The target is a bacterial thioesterase domain-containing protein.

Target sequence: MNDADTRLVSVLDSIPYARFLGIKAELAGDEMTAVLPFAQHIVGNPMLPAIHGGVLGAFMEMTALAQLSVAAPMKRQPRTIDVSIEYLRSGRPQTTYARASIKKLGRRIANVHVEAWQETRSAPIATLRGLFLVAPSED

Starting nanobody, numbered sequentially along the chain: QVQLVESGGGLVQPGGRLRLSCAASGFDGEFDALQWYRQSPGTERELVAAIIVATGTTDYGDSVKGRFTISRDNAKTTVYLEMNSLKPEDTATYYCSAETKYIIYWGRGTQVTVSS

Structure prediction before any mutation:
């Protein structure tokens, strides 16, 4: 039984906006890559076809939450405390990917970085740095 | 656990034919989509063929359109790639991919080499 698959399904199914956006996860060993499929409703400015910045920000935030929920046993879902987002390039109307790196996993606070990209990981279109409330398991 | 196992790769001469198979196990539902990708050293993976399970709708990469055919066994979660009129530029590792509602799975790949 692969607990990582079960946890990913549970986490993504528990987030209504992730279901609305059709977010998926790729698994390669212990690495998770979040996938945001392209859909017309995520385009921000129709005169400049680019993914809405708010959608991209939410995608990266949800990527961090999913990574934390899989990586650590918790009583409650992790919650965002604070995020800082840098938009580096316009997101083209195509599939977007993201990976989260847990920089520090404390007992109540986690520090997570996320990079989002479309064509290559070496040329991200946006990054997120955030602090997240984590809840250790309790009876 | 979901496993995708590719088979049918090998060495073949230009103009030849191969049939790749991908058998899925460890999944109790129906996949949303099944796909073949390929990758040569130093390049990114590229889509070769895809099939949407519910509708049977197919799509192909431009370089293989008219030469390759994706199909599946309706009784099983097995996907096939019929490869005709093979060219040296088709030389690559071919990967099977299966999508569910939330997860995209990858196989380990099978090598296809087209050489005189």

All structures and binding outcomes described here are computed predictions, not measurements.

The first mutant, G to D at position 56, is predicted to bind about as well as the starting design, which remains the baseline. Neither side chain at this CDR2 position makes steady contact with the target, so the added charge appears to have little to act on.

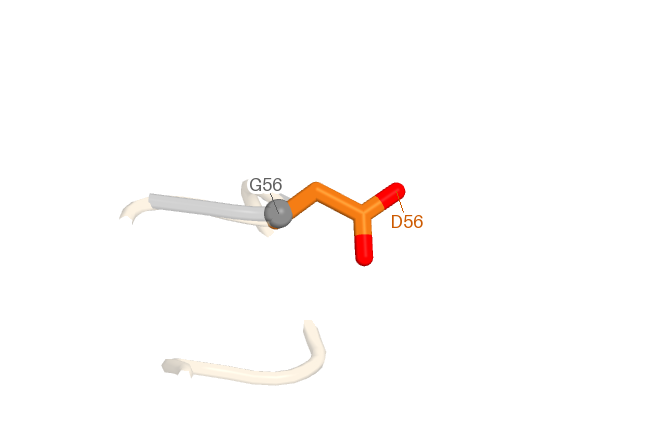
G to D at position 56, with the old binder overlaid on the new pose and no target residue close enough to draw; close-ups show old side chains in gray, new ones in orange and target residues in blue. These views use one predicted model apiece and draw its polar contacts as dashes; the text follows the consensus of the predictions, so the two can differ.

Together, K to E at position 101, Y to F at 102 and I to E at 104 are expected to weaken binding. In the baseline, these CDR3 positions hold the target in two ways: Y102 lies against its V9, L12 and D13, and the backbones of Y102 and I104 hydrogen-bond to its A25. The mutant docks differently, with E101 against target N111 and L131 and E104 paired with target R107. The added acids may suit the original, largely acidic site poorly.

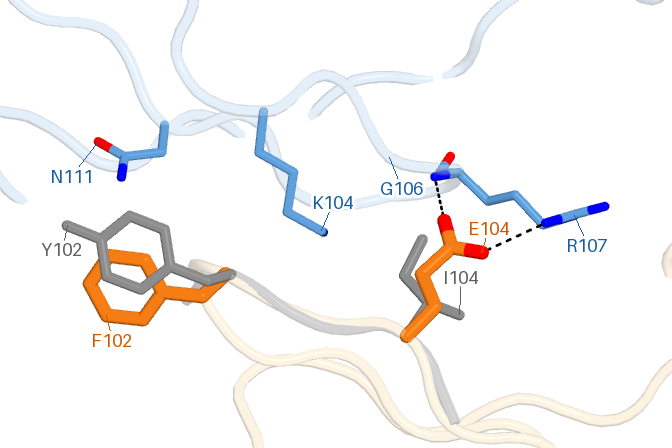
Y to F at position 102 and I to E at 104 near target K104, R107 and N111, with the old binder overlaid on the new pose.

Introduced into the baseline, E to R at position 99, T to W at 100 and I to V at 104 preserve predicted binding. R99 rests on target K24, and W100 trades a hydrogen bond to K24 for packing against target M1 and V9. V104, which like isoleucine favors strands, keeps the backbone bond to target A25 and adds one to L27. These rearrangements bring no net benefit and are not kept.

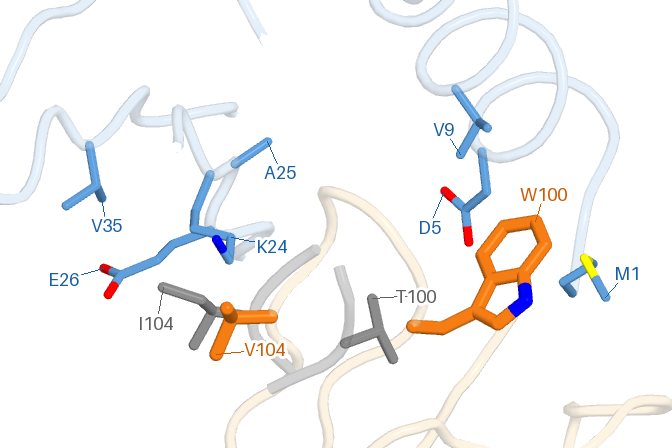
I to V at position 104 and T to W at 100, with target M1, V9, K24, A25 and E26.

Following I to P at position 104, the complex shows severely impaired predicted binding. I104 lies across target K24 and E26 and pairs its backbone with A25, whereas the mutant finds no reliable placement. Proline lacks an amide hydrogen and restricts the backbone, so it probably disrupts this strand pairing.

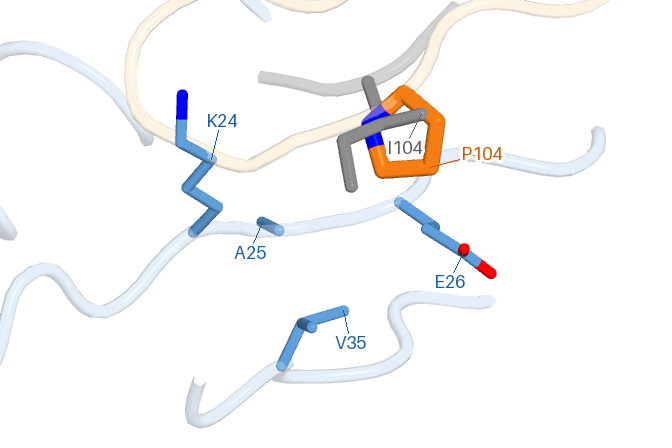
I to P at position 104, overlaid on the earlier pose beside target K24, A25 and E26.

The mutant with Y to F at position 102, I to R at 104 and Y to R at 105 is predicted to bind more tightly, and becomes the baseline. In a shifted pose, F102 gives up the hydrogen bond to target D13 but retains its packing, and the R104 backbone pairs with both A25 and L27. Where Y105 only grazes target D5, R105 forms a salt bridge with it, lies against L27 and hydrogen-bonds to the G29 backbone. Positive charge plausibly suits this acidic surface, though no edit is tested alone.

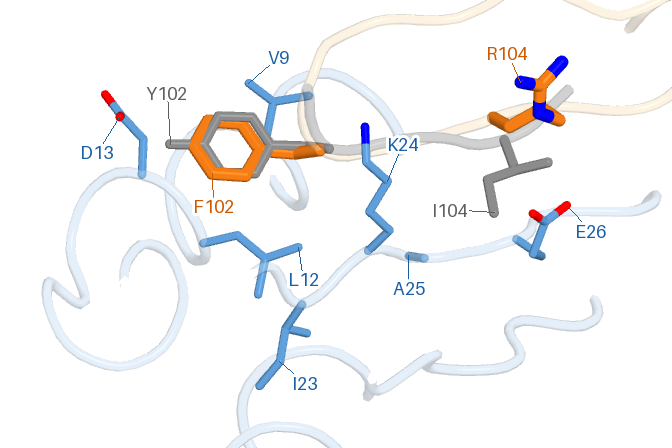
Y to F at position 102 and I to R at 104, with target V9, L12, D13, A25 and E26.

A binder with F to H at position 31, I to S at 103 and R to K at 104 is a far weaker predicted hit, with no dependable pose. In the baseline, F31 has no steady contact and R104 binds through its backbone, but I103 fills a mostly hydrophobic patch formed by target L8, V9 and L27, beside D5. Placing a small, polar serine there is the likeliest cause.

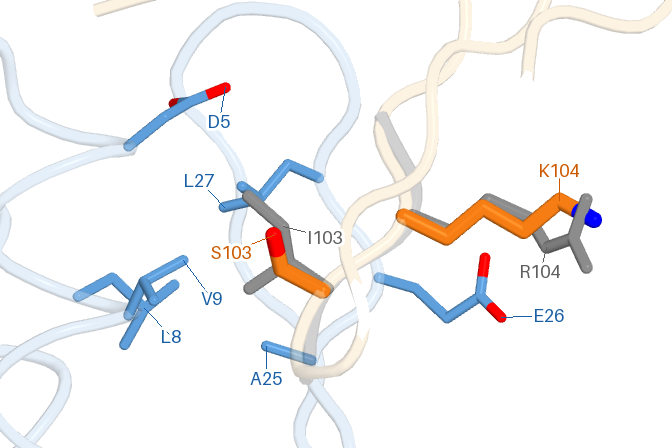
I to S at position 103 and R to K at 104, overlaid on the earlier pose near target L8, V9, A25 and L27.

Combining D to Q at position 28, I to V at 103 and R to P at 104 is expected to weaken binding greatly. No convincing pose emerges. Proline again interrupts the segment that pairs with target A25 and L27, which could be enough by itself. This obscures the effects of shortening I103 and of replacing D28, a CDR1 residue beside target D3.

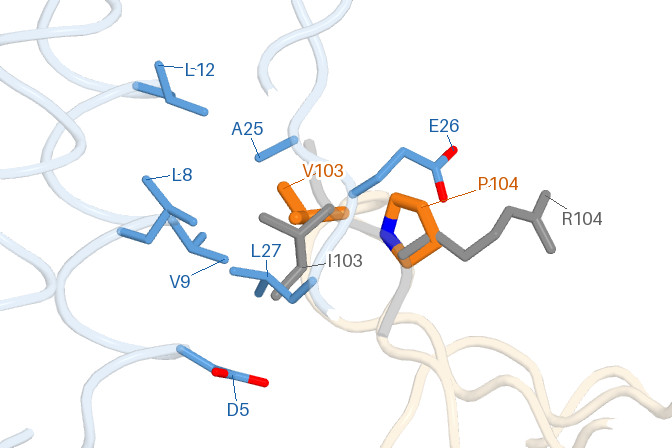
I to V at position 103 and R to P at 104, overlaid on the earlier pose near target L8, V9, A25 and L27.

Placed in the baseline, D to Y at position 28, I to L at 103 and R to Q at 105 markedly loosen predicted binding. The pose shifts, and neither Y28 nor Q105 holds a steady contact, so the salt bridge to target D5 disappears. L103 touches target D5 and V9 but misses L8 and L27. Side-chain shape may therefore matter at 103, although the lost arginine is an equally plausible cause.

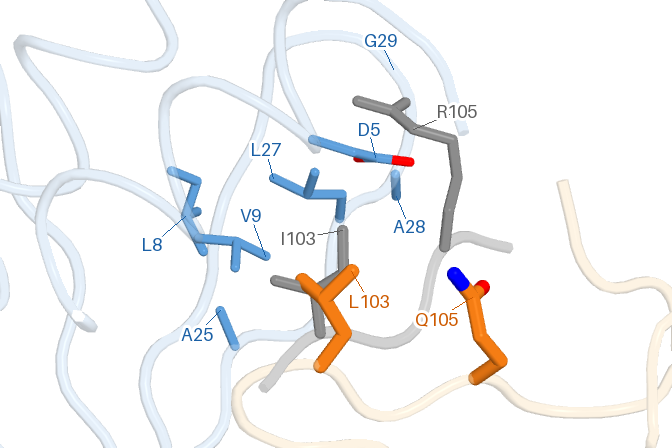
I to L at position 103 and R to Q at 105, with target D5, L8, V9, L27 and G29.

After K to D at position 101, the modelled complex shows impaired binding. The edit replaces an unfavorable approach to target R19 with a salt bridge and adds a backbone hydrogen bond to K24. However, binder V2 loses contact with target D3 and D5, and binder F27 with D5. The local gain seems not to repay these losses, and the baseline stands.

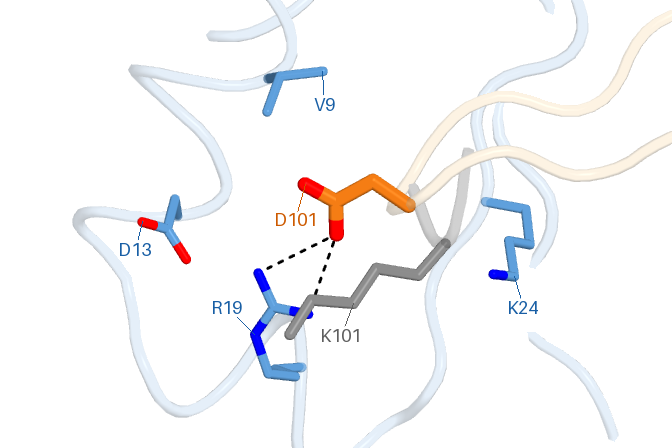
K to D at position 101, with target V9, D13, R19 and K24.

The mutant carrying F to I at position 27, D to R at 28 and R to K at 105 is predicted to bind less tightly than the baseline. The two CDR1 positions lose their contacts with target D5 and D3. K105 preserves the salt bridge to D5 but not the hydrogen bond to the G29 backbone, suggesting that arginine supplies more than charge.

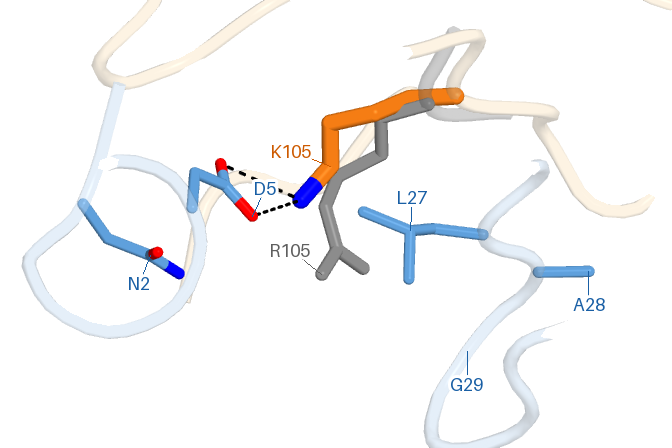
R to K at position 105, with target D5, L27 and G29.

A binder with E to R at position 30, T to K at 57 and T to G at 100 is a stronger predicted hit, and all three edits are carried forward. E30 has no steady contact, whereas R30 reaches T6 and V9 on a target helix. T100 merely brushes the target, while G100 forms a backbone hydrogen bond to K24, and binder F102 now also touches target A18. Position 57 stays out of contact. The new contacts may explain the gain, but cannot be weighed separately.

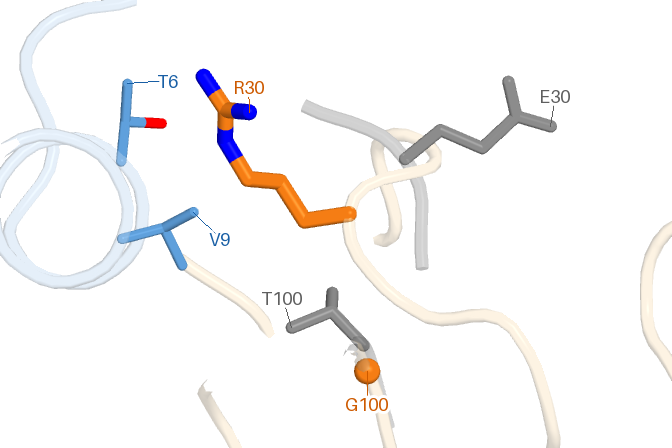
E to R at position 30 and T to G at 100, with target T6 and V9.

The edit K to A at position 101 is expected to leave binding essentially unchanged, and is not retained. In this baseline, K101 forms a salt bridge with target D13 but also lies against the positively charged R19. Alanine scarcely touches the target, and may remove an attraction and a repulsion that roughly cancel.

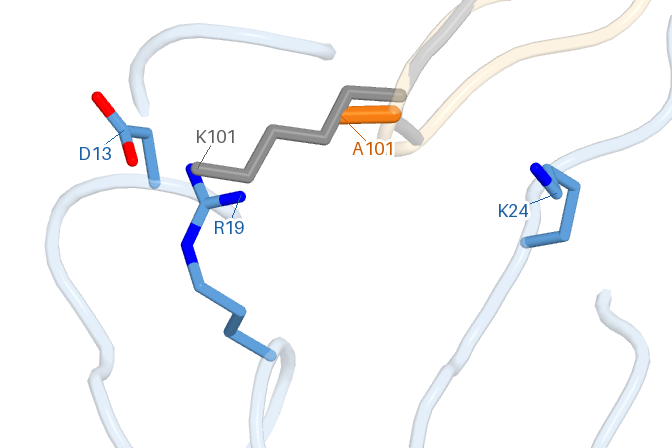
K to A at position 101, with target D13, R19 and K24.

Made together, G to T at position 100, K to E at 101 and R to Y at 105 greatly loosen predicted binding. T100 keeps the backbone bond to target K24, and E101 pairs with R19 while approaching the like-charged D13. Y105 gives up the hold on target D5, L27 and G29, and the pose shifts, breaking the salt bridge between binder E99 and target K24. The loss of R105 is the most evident liability.

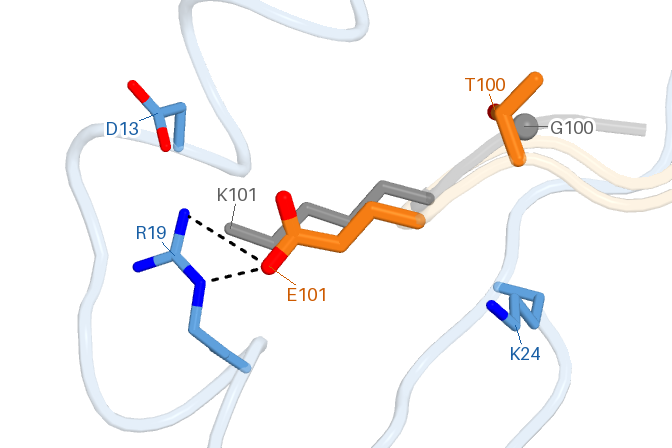
K to E at position 101 and G to T at 100, with target D13, R19 and K24.

Following D to L at position 28, A to K at 54 and K to D at 101, the complex shows improved predicted binding, making this the baseline. L28, though itself out of contact, removes an acid from beside target D3, and K54 makes no steady contact. D101 forms a salt bridge with target R19 but sits near D13. Since the same edit at 101 is unfavorable alone on an earlier baseline, the gain may reflect the changed context or the accompanying edits.

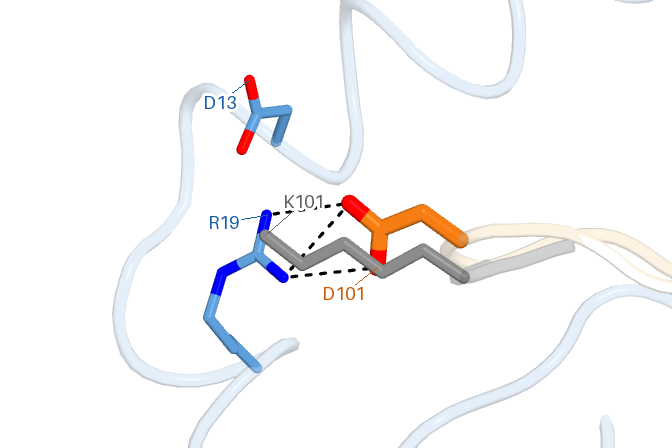
K to D at position 101, with target D13 and R19.

The mutant with R to Y at position 104 is expected to bind less tightly than the baseline. Y104 maintains the backbone pairing with target A25 and L27 and still lies against E26. It cannot reproduce the salt bridge that R104 now makes with E26, and binder W106 also loses its hydrogen bond to that residue. This isolated edit suggests that positive charge adds to the strand pairing.

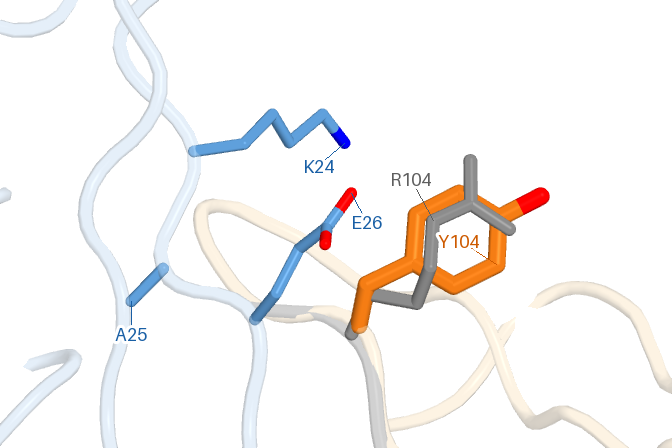
R to Y at position 104, with target K24, A25 and E26.

A binder with R to Y at position 30, R to V at 104 and R to K at 105 is a weaker predicted hit. Y30 packs along the target helix but lacks the salt bridge that R30 makes with D3 in this baseline. V104 forfeits the salt bridge to target E26, and K105 the hydrogen bond to G29. Each edit removes a polar contact, and any of them could contribute.

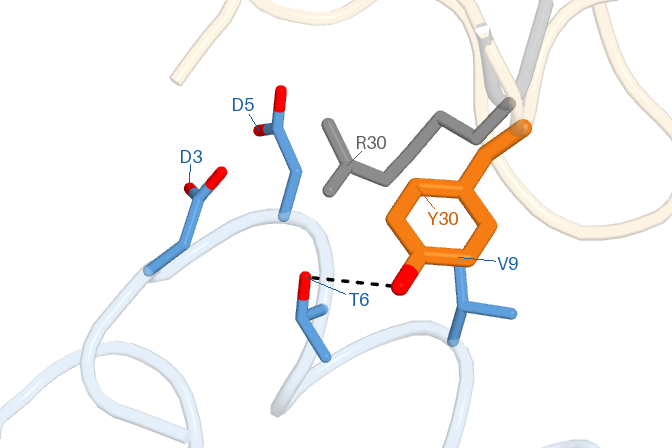
R to Y at position 30, with target D3, D5, T6 and V9.

The edit F to K at position 27 is expected to leave binding about the same, so the baseline is unchanged. F27 rests on target M1, while K27 has no steady partner. This contact at the target's N-terminus appears dispensable.

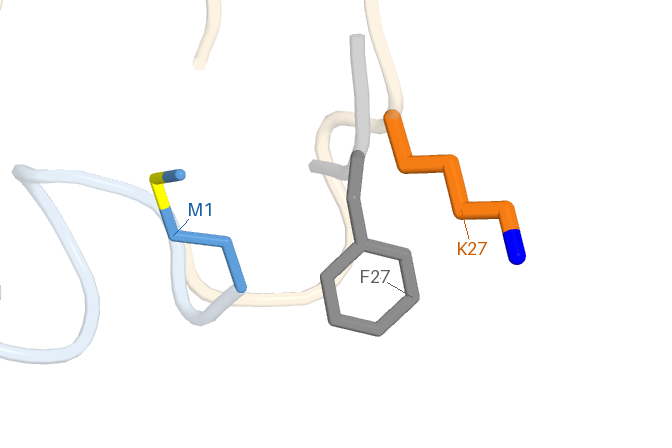
F to K at position 27, with target M1.

Introduced alone, I to R at position 52 tightens predicted binding, and is kept. Neither residue at this CDR2 position steadily touches the target. Elsewhere, binder F31 and R105 gain packing on target D5, while R30 gains V9 and loses D3 and D5. These contacts do not clearly explain the improvement.

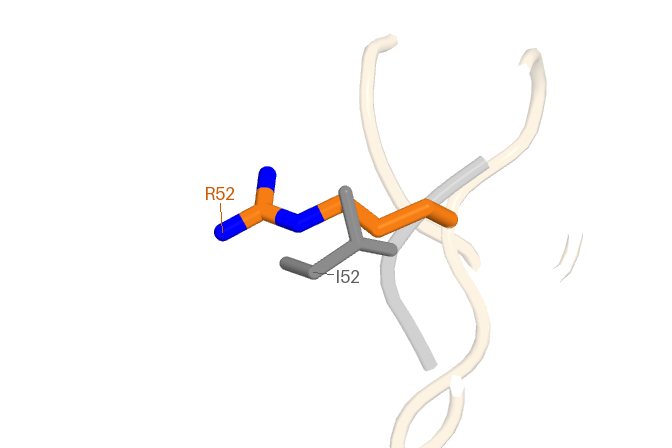
I to R at position 52, with no target residue close enough to draw.

This mutant is the best design overall, with a confidently modelled interface and far better predicted binding than the start. It retains L28, R30, R52, K54, K57, G100, D101, F102, R104 and R105 from the accepted edits.

Final sequence: QVQLVESGGGLVQPGGRLRLSCAASGFLGRFDALQWYRQSPGTERELVAAIRVKTGKTDYGDSVKGRFTISRDNAKTTVYLEMNSLKPEDTATYYCSAEGDFIRRWGRGTQVTVSS

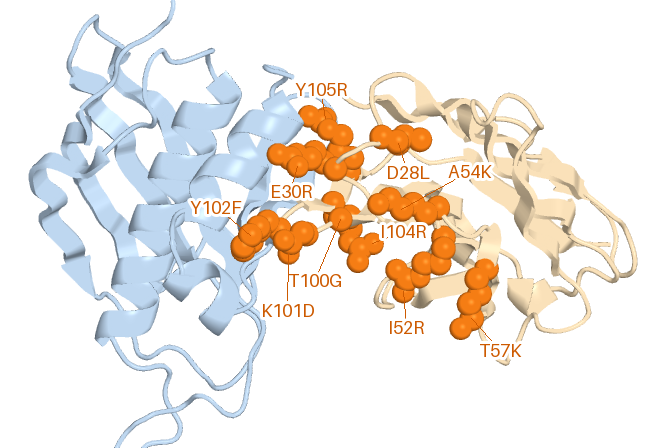
The final complex, with the target in pale blue, the binder in pale orange and side chains that differ from the start as orange spheres.

The predictions favor a binder whose CDR3 pairs with the target strand from K24 to L27, through the backbones of positions 100, 102, 104 and the adjoining framework W106. An aromatic residue at 102 covers target L12, D13, A18 and R19, and isoleucine at 103 fits against L8, V9 and L27. Arginine is favored at 104, facing target E26, and at 105, where it engages D5 and G29. Around this core, binder E99 pairs with target K24, and R30 rests on T6 and V9. Position 101 lies between opposite charges, and its preference appears to depend on context.

The clearest things to avoid are proline at 104 and, in the later designs, loss of its positive charge. Every mutant that replaces I103 or R105 also has weaker predicted binding, although each carries other edits. More broadly, the predictions favor basic side chains toward the target's acidic residues, provided the hydrophobic packing and backbone pairing remain intact.